# Tuning a minibinder against a Bacillaceae gamma-glutamylcyclotransferase family protein

The starting design is a 71-residue helical minibinder that lays its first and third helices across the strands and neighbouring loops of its target, a gamma-glutamylcyclotransferase family protein from Bacillaceae. All structures and binding effects here are computed, and only experiments could confirm them.

Target: MTTYYVFCYGTLRKNQANHHVLSGAICISEYCWVKGTLFDTKRGYPVLHKIDKLDAVYGELYQVDKAGLHLLDELEGYTSCEANDNLYERMIQTVFTKQGELDAFVYIEGKNQSMCEMYIKSGDWNTYCSQEQ

Starting design: QSVAEFLFDINELLRIYGEELSEKELEEIYEILEKILKKSTSSLRKESANFLMAKVKAILEEAKERRKKNQ

A model of the two together, with the target as the first chain:
């Protein structure tokens, strides 16, 4: 059975609004990071931007099957690499965990989207959300 | 402690305490990371080491600029 690694840094994380979409997934790491910069979209969810700022974005790593990946694509508004209106793009990134490094899918800002409203210095959506808005 | 765990902990150290580390401490961390990079056979491990080395260098340059302004 083919499975995929997916790094989740926002509403898919434990105790976040969309975590239920991962109900069939295996949690590989509860705390890991990828290179990138985290922003608040001011719409109730974050966005990861790939810029050269030497920042880390913190999240969780899950293993899903093909059906699970399709559910995530639907949630994240990703249809194909050729689509111009993807809300998020699905890309391969290196994930750094205490147990080692591996490649995983990450959903980043869509190529024709402008969602980076407010920089999150901590790089951690859970920490940011636990602070009063 | 594995090399992966060490690199992970260095990232946390720099995030939490990077601006409080002395120039000497930052230089020592850089040298350790450089040894890890040179001995690594994994491209993903090299990516981690390279990222952290660049981060240490950026923090070190900021510390040097602060010292120059205080002179």
């Amino acid at each position: 059975m083919t499975t995929y690694y997916v790094f989740c840094y926002g509403t898919l994380r434990k105790n976040q609004a969309n975590h239920h979409v991962l109900s069939g997934a295996i949690c590989i790491s509860e705390y890991c990071w990828v290179k990138g910069t985290l922003f608040d979209t001011k719409r109730g969810y974050p966005v990861l931007h790939k810029i050269d700022k030497l920042d880390a974005v913190y999240g969780e790593l899950y293993q899903v099957d093909k059906a699970g990946l399709h559910l995530l694509d639907e949630l994240e508004g990703y249809t194909s690499c050729e689509a111009n209106d993807n809300l998020y793009e699905r890309m391969i990134q290196t994930v750094f965990t205490k147990q080692g490094e591996l490649d995983a899918f990450v959903y980043i800002e869509g190529k024709n989207q402008s969602m980076c409203e407010m920089y999150i210095k901590s790089g951690d959506w859970n920490t940011y959300c636990s602070q009063e808005q | 402690q594995s090399v992966a765990e060490f690199l992970f902990d260095i990232n946390e150290l720099l995030r939490i305490y990077g601006e409080e580390l002395s120039e000497k401490e930052l230089e020592e961390i850089y040298e350790i990371l450089e040894k890890i990079l040179k001995k690594s056979t994994s491209s993903l491990r090299k990516e981690s080491a390279n990222f952290l080395m660049a981060k240490v260098k950026a923090i070190l340059e900021e510390a040097k600029e602060r010292r120059k302004k205080n002179q």

On helix 1, the binder's Phe8 nestles among the target's Tyr31, Cys32, Trp33, Phe96, Thr97 and Lys98. On helix 3, its Glu47 and Arg45 form salt bridges with target Lys35 and Glu101, while its Phe51 rests against target Trp33, Lys35 and Leu54.

Each step mutates the working design, meaning the best so far. Mutations always refer to the binder.

## 1. Is Asn11Gly+Phe51Trp predicted to bind worse than the working design?

Yes, it comes out worse. Asn11 lies against target Trp33 and hydrogen bonds to Tyr58; glycine keeps neither contact and tends to destabilize helices. Trp51 retains the old ring's partners and adds target Asp55, but the binder's Glu47 stops packing against Thr94. Either mutation could be responsible.

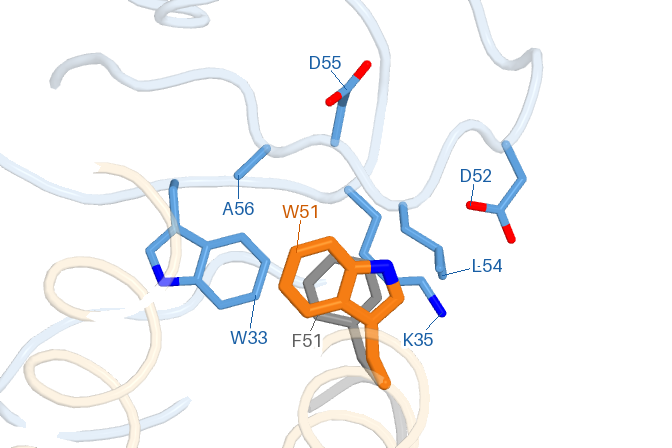
Phe51Trp near target Trp33, Lys35, Leu54 and Asp55, with the old side chain gray, the new one orange and target residues blue. Throughout, dashed lines are the polar contacts of just the one model drawn; the discussion ignores those that don't recur across predictions.

## 2. Is predicted binding preserved with Arg45Tyr+Phe51Tyr?

No, it is greatly reduced, and the variant finds no reliable placement. Tyrosine cannot reproduce Arg45's salt bridge to target Glu101, which may matter, but the hydroxyl added at 51 remains a suspect too.

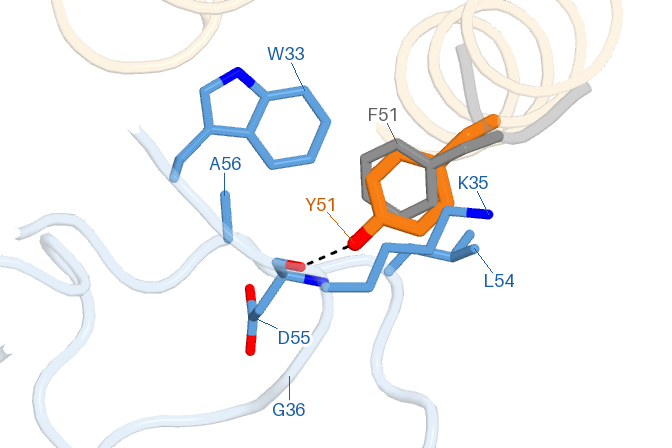
Phe51Tyr beside target Trp33, Lys35, Leu54 and Asp55.

## 3. Does Ser2Leu+Leu44Ile make a weaker binder in the model?

Yes, much weaker, with no dependable binding geometry. Ser2, in a loop, only grazes target Lys98, whereas Leu44 sits against Thr94, Glu101 and Leu102. Isoleucine branches close to the backbone and may fit that spot poorly, though the two mutations cannot be separated.

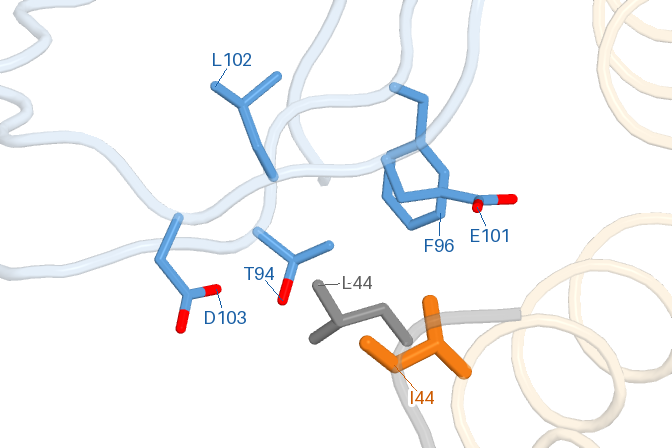
Leu44Ile among target Thr94, Glu101, Leu102 and Asp103.

## 4. Is Leu44Lys+Phe51Tyr expected to outperform the working design?

It is, and it becomes the new working design. Lys44 keeps leucine's three neighbours and adds a salt bridge to target Asp103: its hydrocarbon stem can pack while its charged tip reaches the acid. Tyr51 adds hydrogen bonds to target Asp52 and the backbone of Asp55. Either could explain the gain, and the tolerated tyrosine casts suspicion on Arg45Tyr in step 2.

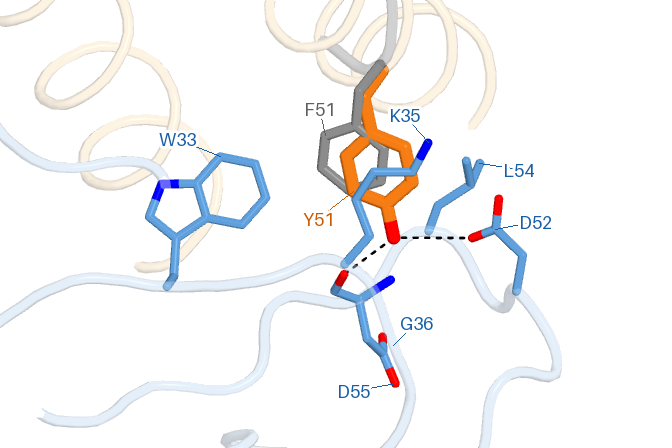
Phe51Tyr with target Trp33, Lys35, Asp52, Leu54 and Asp55.

## 5. Does Phe8Leu lose or gain predicted affinity?

It loses a great deal. Leucine still touches target Tyr31, Thr97 and Lys98 but no longer reaches Cys32, Trp33 or Phe96. Helix 1 also loses Asp9's salt bridge to target Lys98 and the hydrogen bonds from Glu12 and Arg15 to target Tyr58. The broad ring apparently seats the whole helix.

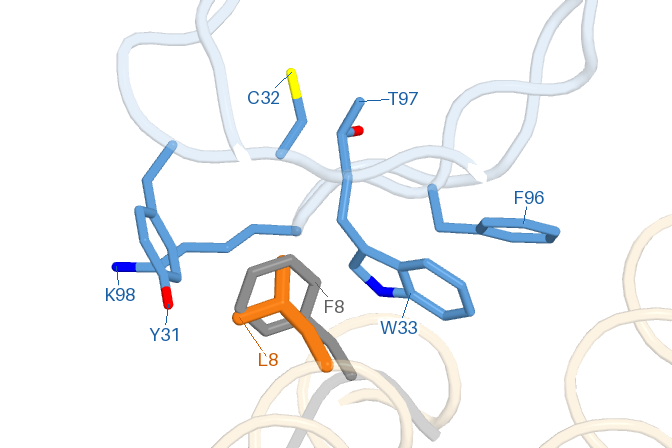
Phe8Leu amid target Tyr31, Trp33, Phe96 and Lys98.

## 6. Is Arg45Glu worse at binding in the prediction?

Yes, it is worse. The salt bridge to target Glu101 gives way to two negative charges side by side, and the binder's Glu12 loses its hydrogen bond to Tyr58. Attraction turned into repulsion is the likely cause.

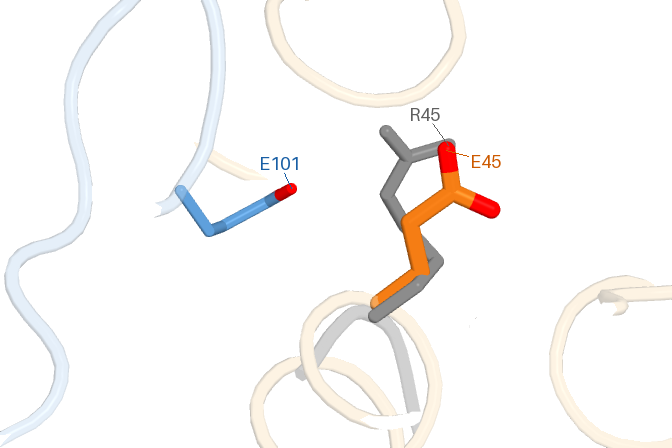
Arg45Glu opposite target Glu101.

## 7. Does modelled binding hold up with Tyr51Trp+Ala54Leu?

No, it drops. Tryptophan gives up both of tyrosine's hydrogen bonds, and leucine touches only target Leu54, as alanine already does. The binder's Lys44 also stops packing against Asp103, and its Glu47 loses contacts with Thr94 and Phe96. The combined bulk may nudge helix 3 out of place.

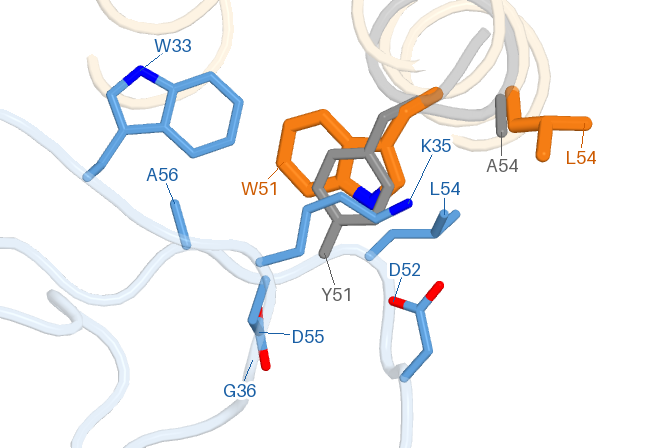
Tyr51Trp+Ala54Leu near target Trp33, Asp52, Leu54 and Asp55.

## 8. Does Glu47Tyr weaken predicted binding?

Yes, sharply. Glu47 pairs with target Lys35, hydrogen bonds to Thr94 and rests on Phe96. Tyrosine instead lies against target Trp33, Lys35 and Leu54 and bonds to the Asp55 backbone. These contacts seem a poor trade for a well-placed negative charge.

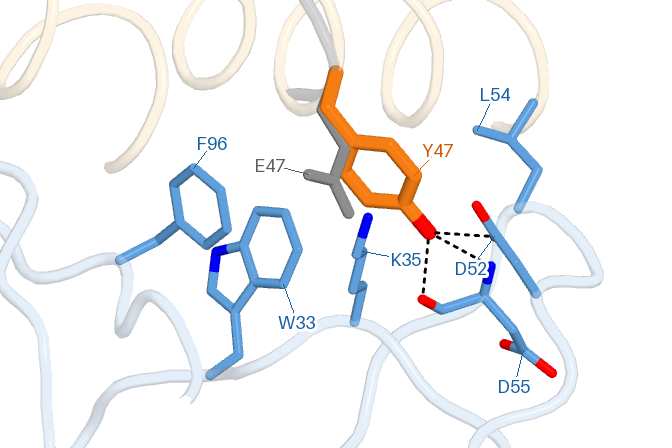
Glu47Tyr near target Trp33, Lys35, Leu54 and Phe96, with the old binder laid onto the new pose.

## 9. Would it be fair to say Asp9Gln+Arg15Val is predicted to beat the working design?

No, it underperforms. Neutral Gln9 drops the salt bridge to target Lys98, and short Val15 merely brushes Tyr58, where arginine packs and hydrogen bonds. A new salt bridge from the binder's Glu19 to target Lys121 evidently fails to compensate. Either loss could matter.

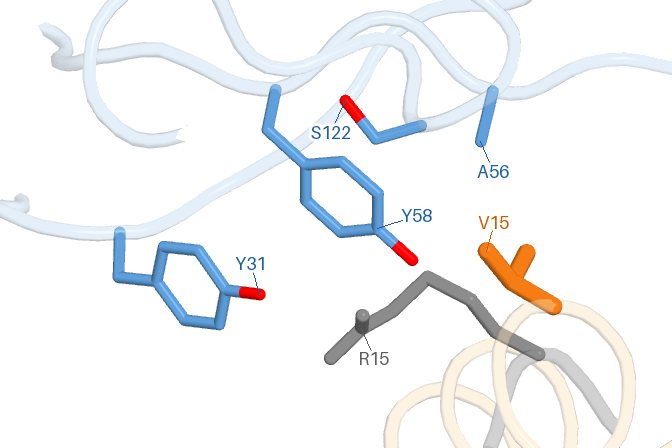
Arg15Val near target Tyr31, Tyr58 and Ser122.

## 10. Which way does computed affinity move with Phe8Ile?

Steeply down. Isoleucine keeps target Phe96, unlike leucine, but again misses Cys32 and Trp33, and the binder's Asp9 again parts from Lys98. Hydrophobicity alone seems insufficient here without the ring's reach and flat shape.

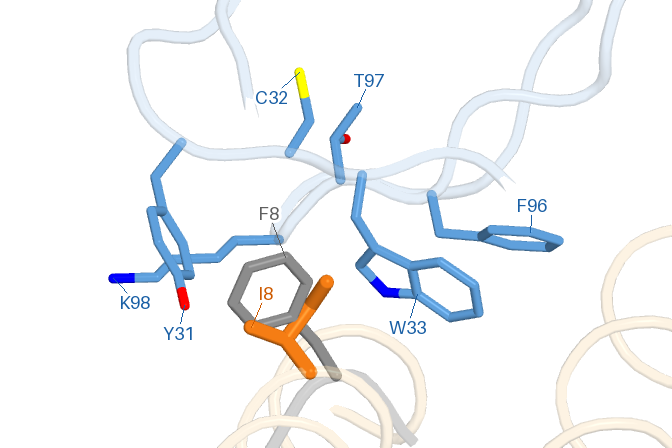
Phe8Ile amid target Tyr31, Cys32, Trp33 and Phe96.

## 11. Is Glu47Arg modelled as a poorer binder than the working design?

Yes, far poorer, and its position on the target becomes uncertain. Arginine would bring a positive charge to target Lys35, where glutamate forms a salt bridge. Together with step 8, this suggests that the acid is central to the fit.

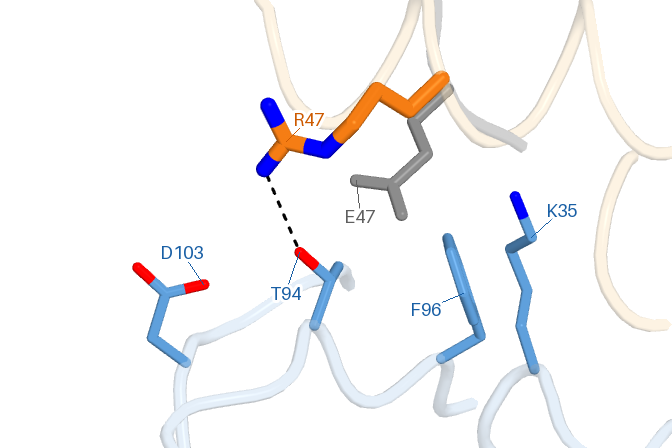
Glu47Arg near target Lys35, Thr94 and Phe96.

## 12. Is predicted binding retained with Phe8Asp+Glu12Trp?

No, it falls heavily, leaving no trustworthy complex. Aspartate puts a small charged group into the aromatic surroundings of position 8, while tryptophan replaces Glu12, which hydrogen bonds to target Tyr31 and Tyr58. Losing Phe8 could suffice, although the tryptophan's share is unknown.

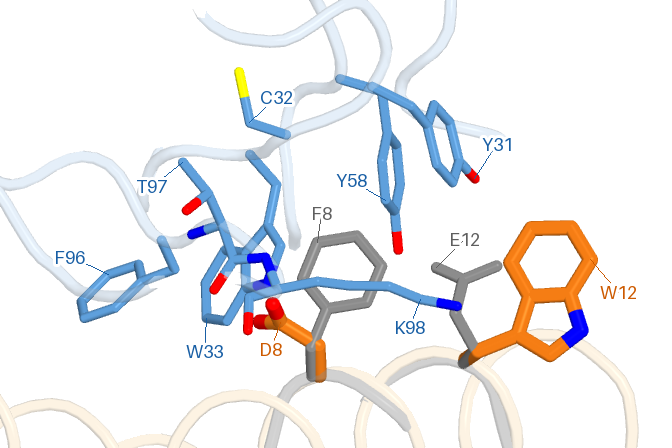
Phe8Asp+Glu12Trp near target Tyr31, Trp33, Tyr58 and Phe96, with the variant laid onto the earlier design's pose.

## 13. Is Glu5Gln+Leu7Phe+Phe8Leu+Glu47Asp expected to weaken binding?

Yes, severely, and no convincing arrangement emerges. Phe8Leu is already costly alone, and the shorter Asp47 may struggle to reach target Lys35 and Thr94. Glu5 hydrogen bonds to target Lys98 through its backbone, which glutamine could also do, and Leu7 hardly meets Glu101, so those mutations are less obvious suspects.

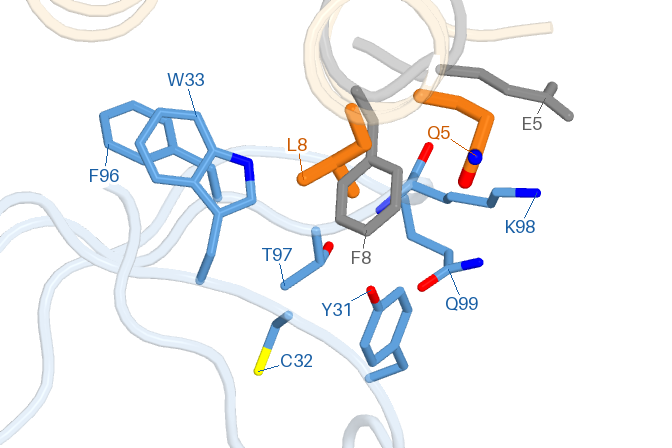
Phe8Leu and Glu5Gln near target Trp33, Phe96 and Lys98, with the variant laid onto the earlier design's pose.

## 14. Does Tyr51Phe outperform the working design in predicted binding?

It does, and it is carried forward. Phenylalanine keeps the packing against target Trp33, Lys35, Leu54 and Asp55 but gives up both hydrogen bonds. The contacts do not explain the gain; perhaps those bonds never repay the cost of taking the hydroxyl out of water. Leu44Lys is now the only difference from the start, so it earns the credit for step 4.

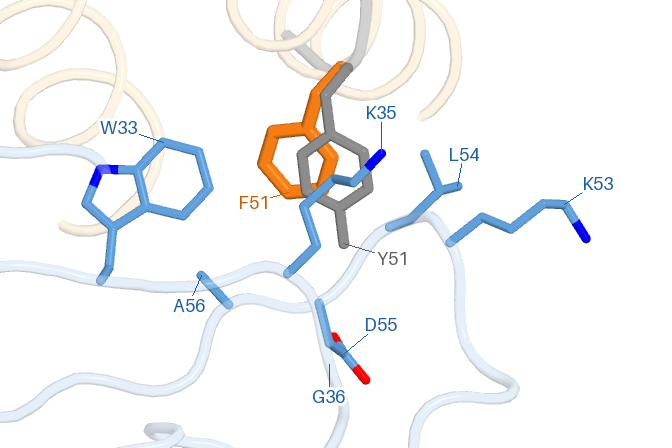
Tyr51Phe against target Trp33, Lys35, Leu54 and Asp55.

## 15. Does Phe8Tyr+Lys44Arg+Phe51Met+Ala54Ser gain or lose affinity in the model?

It loses heavily and has no well-defined docking. The mutations add a hydroxyl to the enclosed Phe8, enlarge the charged group facing target Asp103, remove the ring at 51 and put a polar group beside target Leu54. Each looks modest, and none can be singled out.

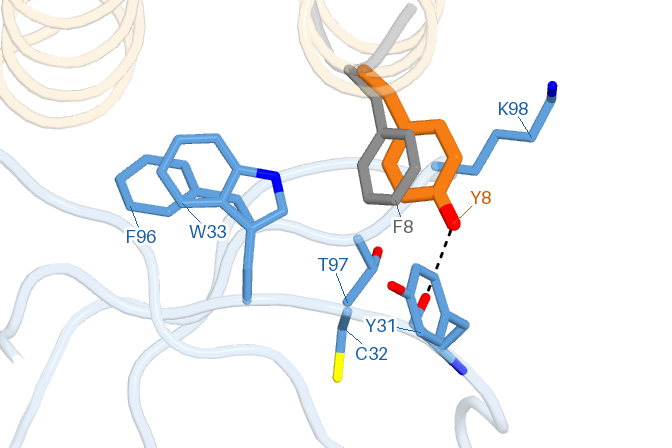
Phe8Tyr amid target Tyr31, Trp33, Phe96 and Lys98.

## 16. Is Asn11Phe+Arg15Asn+Ser48Gln+Val56Ala predicted to bind worse than the working design?

No, it is better, and all four mutations are kept. Phe11 trades a hydrogen bond to target Tyr58 for packing across Trp33, Ala56 and Tyr58, while Asn15 now hydrogen bonds to that tyrosine. Gln48 keeps serine's contact with target Phe96 and extends to Trp33. The binder's position 56 makes no lasting contact before or after. Fuller coverage of the target's aromatic patch plausibly helps, but no mutation is isolated.

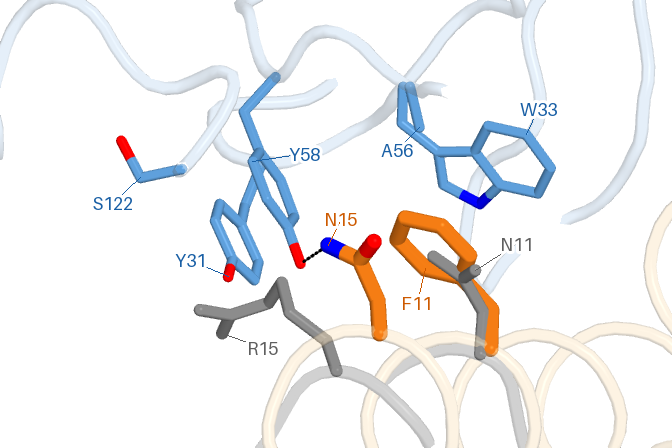
Asn11Phe+Arg15Asn near target Tyr31, Trp33, Ala56 and Tyr58.

## What this target wants

The best design overall carries Asn11Phe+Arg15Asn+Leu44Lys+Ser48Gln+Val56Ala. It is predicted to bind far better than the start, with a confidently modelled interface.

Final design: QSVAEFLFDIFELLNIYGEELSEKELEEIYEILEKILKKSTSSKRKEQANFLMAKAKAILEEAKERRKKNQ

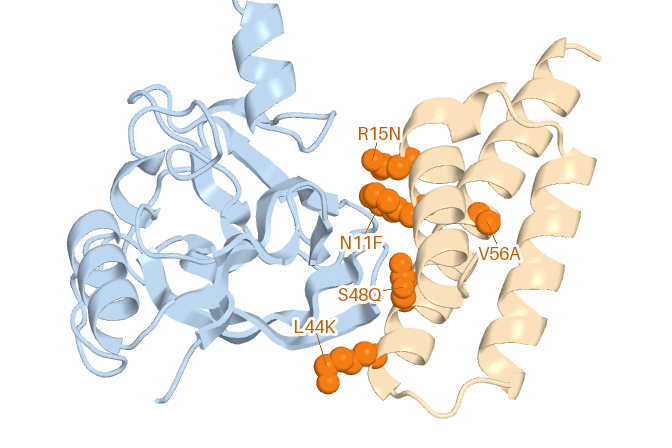
The final complex, with the target pale blue, the binder pale orange and side chains that differ from the start as orange spheres.

The predictions favor an aromatic centre bordered by matched charges. Binder position 8 wants phenylalanine, reaching target Trp33 and Phe96, and position 51 prefers phenylalanine to tyrosine. Glu47 should face target Lys35, while Lys44 and Arg45 meet the target's acidic Asp103 and Glu101. Phe11, Asn15 and Gln48 are favored as a group around target Trp33, Tyr58 and Phe96.

The predictions argue against aliphatic replacements at 8, giving up the acid at 47 and placing an acid at 45. Tryptophan at 51 also fares poorly, though it is only tried alongside other mutations. Extra hydrogen bonds are no guarantee of improvement: on this surface, ring fit and charge pairing appear to count for more.